Nanobody substitutions against a Helicobacter HP0268 domain

The target is an HP0268 domain-containing protein from an unclassified Helicobacter, and the sequence may represent just one domain. Its binding site is mostly strand surface (S31, A32, T33, Y35, L64, L74, E76, H78 and I80), bordered by helical N29 and by loops that include A6, K7 and K8.

Target sequence: MELKLAKKELEDEQQTISLKEIQNQVETNGSATFYLDNDNPIKDIQKMRATLDKNLKSVHLNELRYGIDKNSFLYELHIINY

Starting nanobody sequence: QVQLVESGGGLVQAGGSLRLSCAASGFIFNIFRMYWYRQAPGKEREWVAAISSNGSSTEYADSVKGRFTISRDNAKNTVYLQMNSLKPEDTAVYYCYVPYFGSYWGQGTQVTVSA

All structures and binding changes here are computed by modelling each variant, and none is measured. Numbering runs sequentially along each chain, without an antibody scheme. Residues belong to the nanobody unless marked as the target's, which matters because both chains have a Y35. Each design is made from and compared with the template, the best sequence so far.

1. F32S/R33N/Y35I, all in CDR1, gives a far poorer predicted binder. In the template, F32 rests on target Y35, R33 forms a salt bridge with target E76, and Y35 hydrogen-bonds to target S31, T33 and H78. The variant has no reliable pose, plausibly because it gives up two rings and a charge at once.

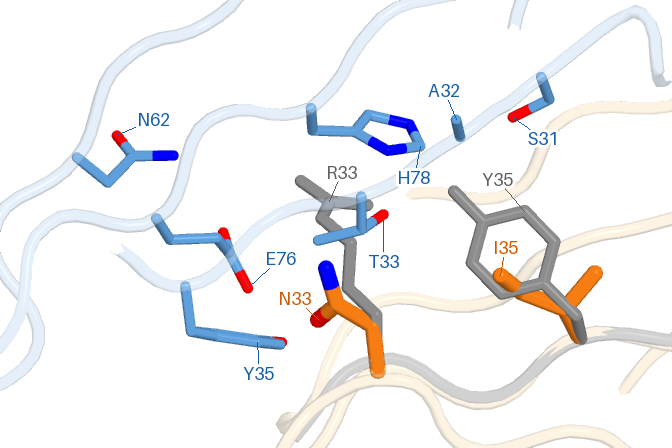
R33N and Y35I overlaid on the template's pose near target T33, E76 and H78, with old side chains gray, new ones orange and target residues blue. The close-ups each come from a single predicted structure, whose polar contacts are dashed; the text counts only contacts that most of the models share.

2. F32G/R33E/Y100A is expected to hurt binding greatly, and no dependable complex emerges. Glycine removes the ring that meets target Y35, while glutamate would put like charges together at target E76. Y100, in CDR3, only grazes target K8, so the CDR1 changes are the likelier cause.

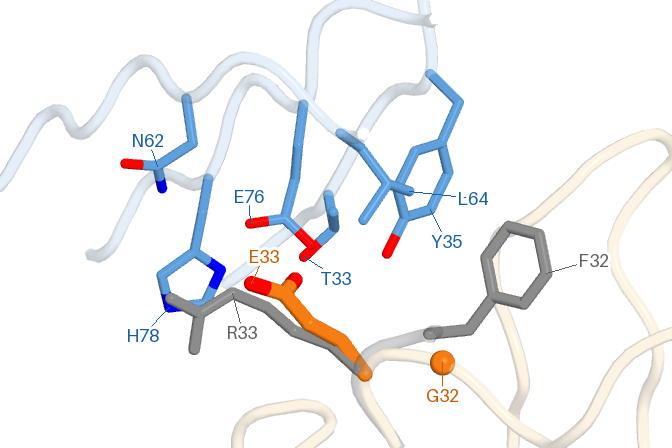
R33E and F32G overlaid on the template's pose near target Y35, E76 and H78.

3. With P99Q/F101M in CDR3, computed binding goes down. P99 lies against target T33 and Y35, and F101 against target A6, K7 and K8. The new pose is uncertain, but trading two rings for flexible chains may loosen both contacts.

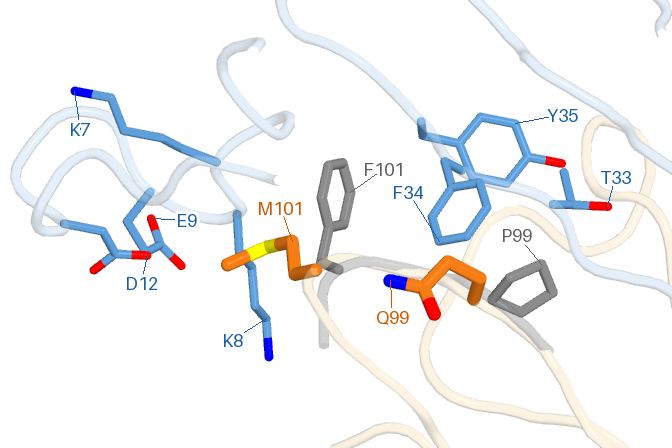
F101M and P99Q overlaid on the template's pose near target K7, K8, T33 and Y35.

4. Y35W/F101M is predicted to be very harmful and yields no trustworthy pose. Tryptophan is bulkier than tyrosine and lacks its hydroxyl, so it may fit poorly against target S31, A32 and T33. F101M also appears in design 3, and its own share remains unknown.

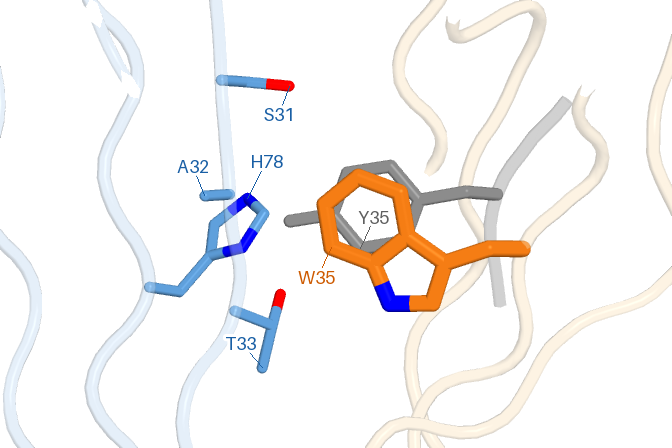
Y35W beside target S31, A32, T33 and H78.

5. R33Y/T58R makes a far better predicted binder and becomes the template. Y33 gives up the salt bridge but keeps the packing on target T33, E76 and H78 and the backbone hydrogen bond to target Y35. It adds a hydrogen bond to target H78, and its flat ring may suit this strand surface. Position 58, in CDR2, makes no lasting contact before or after, though an indirect effect is possible. Nearby, E59 gains a hydrogen bond to target S31. Y35 loses its bond to target H78, Y37 its bond to the backbone of target S31, and W47 its packing on target I80.

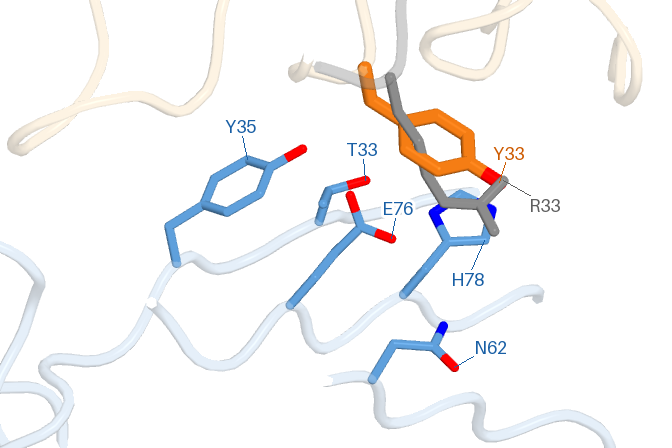
R33Y beside target T33, Y35, E76 and H78.

6. N30G/Y33R/N54D is expected to hurt. R33 restores the salt bridge to target E76 and also hydrogen-bonds to target H78, while positions 30 (CDR1) and 54 (CDR2) stay clear of the target. However, I31 loses its packing on target L64, and Y35 its bond to the backbone of target A32. Together with design 5, this suggests a preference for tyrosine at 33, although neither design isolates it.

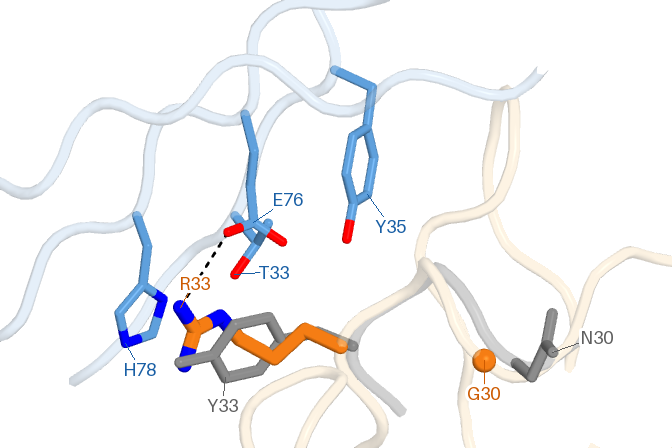
Y33R and N30G with target T33, Y35, E76 and H78.

7. Computed binding falls steeply with I31L/Y33I/Y35S, and the model cannot place the nanobody with confidence. Leucine is a mild change for the CDR1 residue touching target L64. More probably, isoleucine cannot replace Y33's hydrogen bond to target H78, and serine is too short to do Y35's work at target S31 and T33.

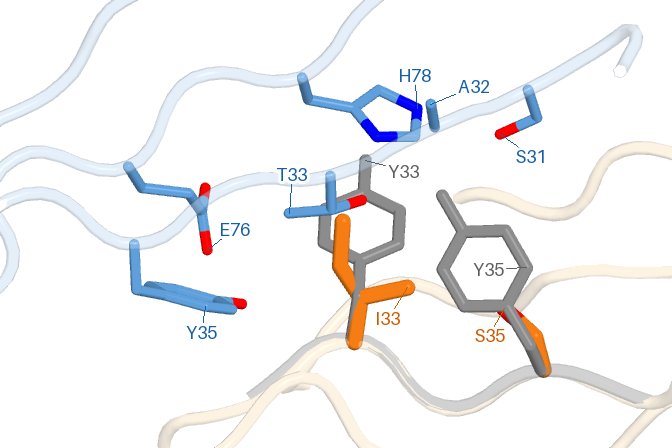
Y33I and Y35S overlaid on the template's pose near target S31, T33 and H78.

8. Y33E/G102S is a much poorer predicted binder, with no settled pose. G102, in CDR3, merely brushes target Q15. As in design 2, glutamate at 33 would face target E76, so repulsion is a reasonable suspect, here joined by loss of the ring.

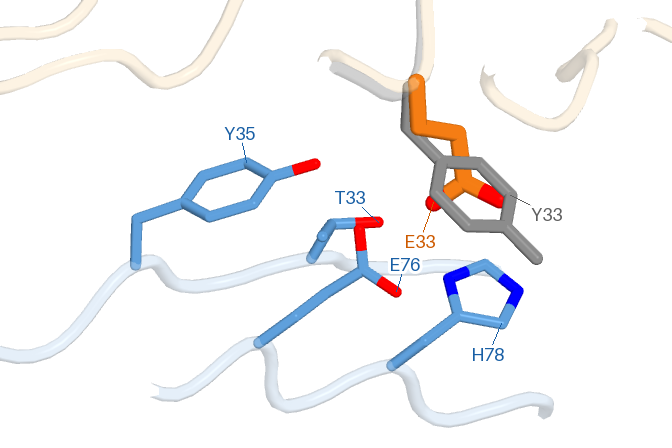
Y33E overlaid on the template's pose near target T33, Y35, E76 and H78.

9. I31L/N54G is predicted to be helpful, and both substitutions enter the template. L31 packs on target L64 just as I31 does, and position 54 still has no steady partner, so the contacts do not explain the gain. The result does suggest that I31L is not the main problem in design 7.

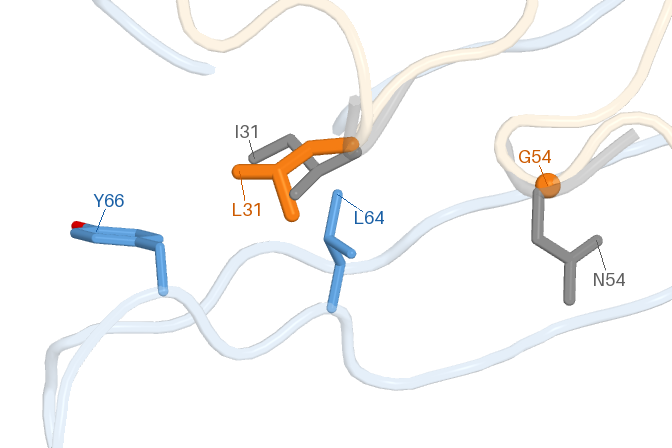
I31L and N54G with target L64 and Y66.

10. F32Y/Y33F/F101Y sends computed binding sharply down and leaves the pose unresolved, although it only adds or removes hydroxyls. F33 cannot make the side-chain hydrogen bond to target H78. Y32 brings a polar group to a ring that packs on target Y35 and L64, and Y101 does the same beside target A6, K7 and K8. Any of these could contribute.

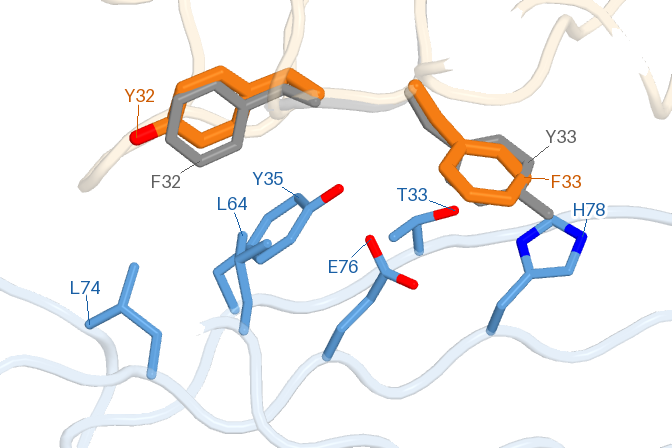
Y33F and F32Y overlaid on the template's pose near target Y35, L64 and H78.

11. F32M/Y35R/F101L is expected to hurt badly. Three aromatic contacts change together, and no credible pose results. Methionine and leucine remain nonpolar but lack flat faces, while arginine puts a flexible, charged chain where Y35 fits against target S31, A32 and T33.

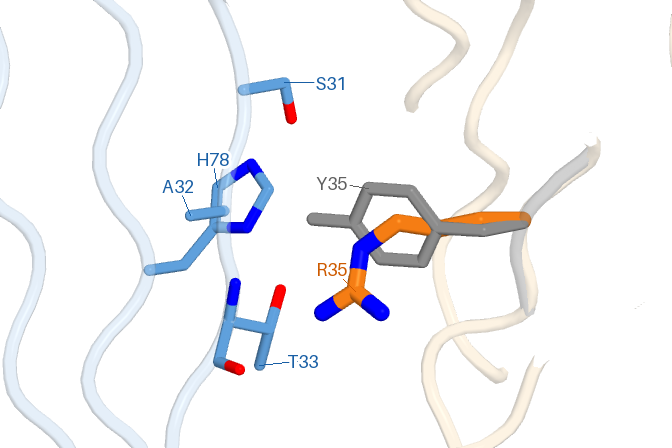
Y35R overlaid on the template's pose near target S31, A32, T33 and H78.

12. L31I/Y35L is predicted to be strongly harmful, again without a reliable complex. Earlier templates bind in the model with I31 against target L64, which points to Y35L as the larger problem. Leucine can pack, but its side chain cannot hydrogen-bond to target S31 or T33.

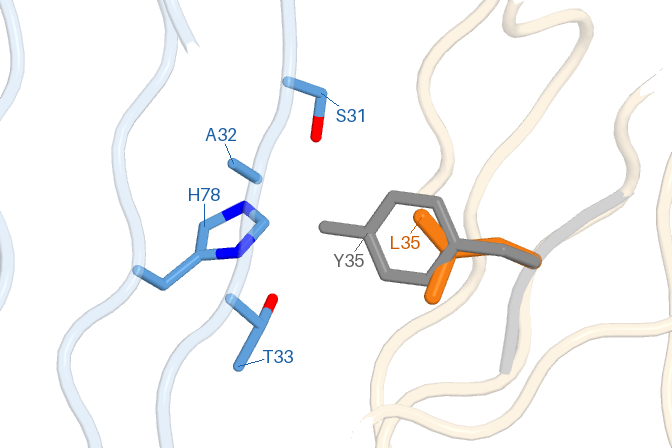
Y35L overlaid on the template's pose near target S31, A32, T33 and H78.

13. S52N/G54D leaves computed binding about the same, and the template is retained. Neither CDR2 position touches the target consistently before or after, which may be why even an added charge is tolerated.

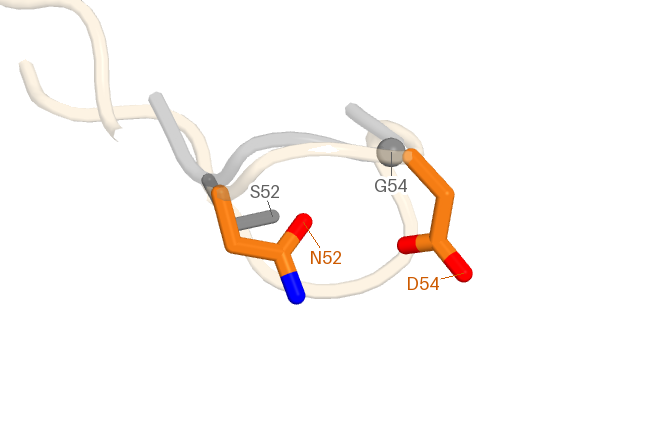
S52N and G54D, with no target residue close enough to draw.

14. With I28N/Y100L/S103G, computed binding goes up, and this design becomes the template. Y100 only skims target Y35, whereas L100 packs against it, perhaps because a shorter nonpolar side chain settles more easily beside the ring. Positions 28 (CDR1) and 103 (CDR3) have no steady contact in either form, but may contribute through loop shape.

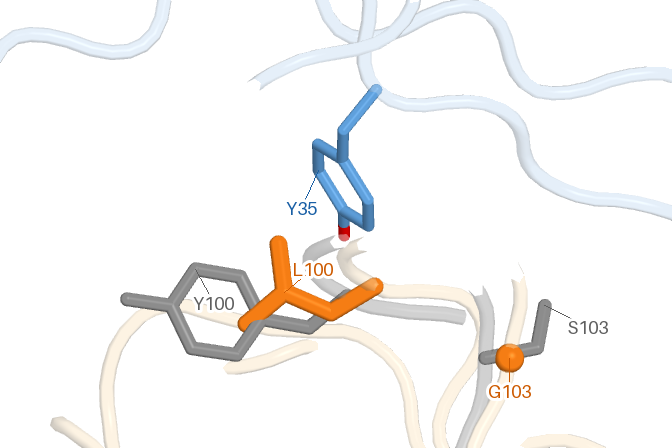
Y100L and S103G with target Y35.

15. L31H/F101D gives a far poorer predicted binder whose pose is uncertain. L31 now touches the target only lightly, whereas F101 packs on target A6, K7 and K8. Aspartate might seem a match for lysines, but the ring probably uses their nonpolar portions, which a short acid covers poorly. Histidine at 31 may add to the loss.

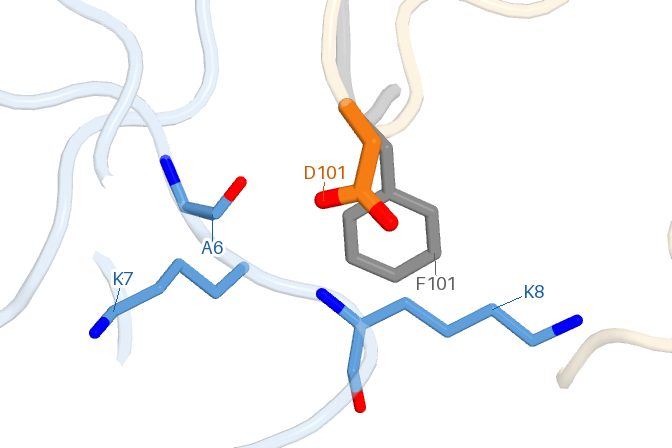
F101D overlaid on the template's pose near target A6, K7 and K8.

16. G26M/F32V/G102E is expected to hurt considerably, and the model finds no convincing pose. F32 spans target Y35, L64 and L74, a patch that valine is probably too small to cover. G26 (CDR1) just reaches target K8, and G102 target L5 and Q15, so side chains there could also crowd the interface.

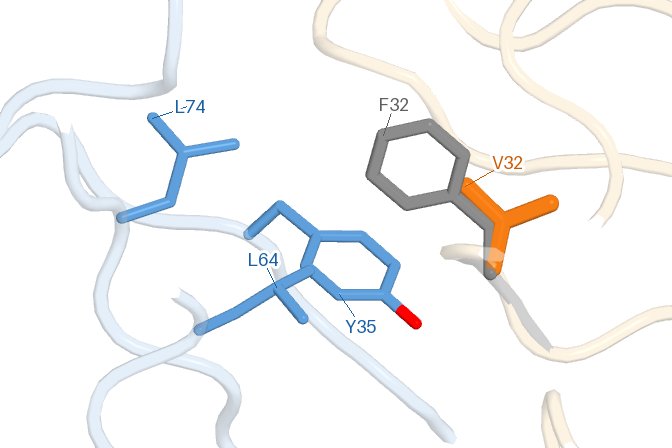
F32V overlaid on the template's pose near target Y35, L64 and L74.

17. N28T/L100Y is predicted to be harmful, so the template stands. Position 28 remains without a steady contact, while Y100 replaces leucine's packing on target Y35 with glancing contacts to that residue and target K8. This mirrors design 14 and supports leucine at 100, though position 28 changes both times.

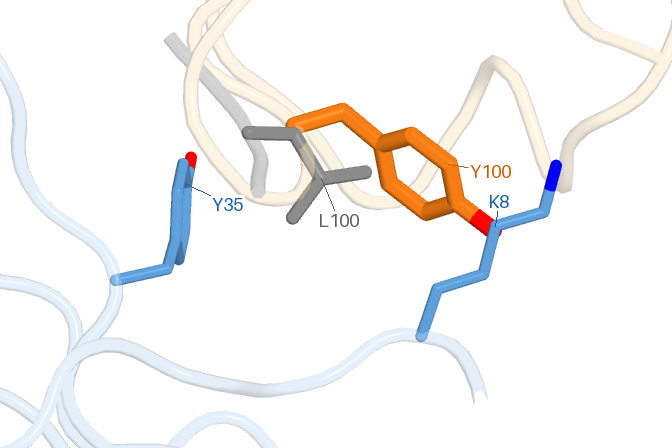
L100Y beside target K8 and Y35.

The best overall is design 14, which carries I28N/I31L/R33Y/N54G/T58R/Y100L/S103G. It is a far better predicted binder than the starting nanobody, and its interface is modelled with confidence.

Final nanobody sequence: QVQLVESGGGLVQAGGSLRLSCAASGFNFNLFYMYWYRQAPGKEREWVAAISSGGSSREYADSVKGRFTISRDNAKNTVYLQMNSLKPEDTAVYYCYVPLFGGYWGQGTQVTVSA

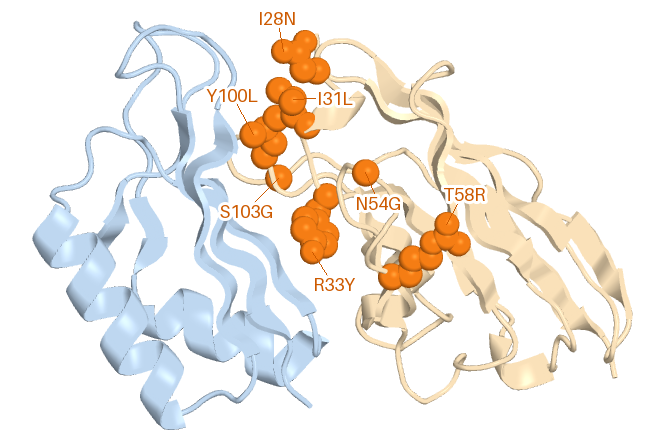
The final complex, with the target pale blue, the nanobody pale orange and side chains that differ from the start as orange spheres.

Against this target, the predictions favor tyrosines at 33 and 35, whose rings pack on the strands while they hydrogen-bond to target H78 (from Y33) and target S31 and T33 (from Y35). They favor nonpolar side chains around target Y35, namely F32, P99 and L100, and the ring of F101 against target A6, K7 and K8. Framework residues Y37 and W47 pack around target N29, and E59 hydrogen-bonds to target S31 and H78, although these three are never varied. Positions 52 and 54 appear more tolerant.

The predictions argue against an acid at 33 and against replacing F32, Y35 or F101, even with other aromatics, while a salt bridge to target E76 appears dispensable. Because every design combines substitutions, each preference for a single position remains an inference.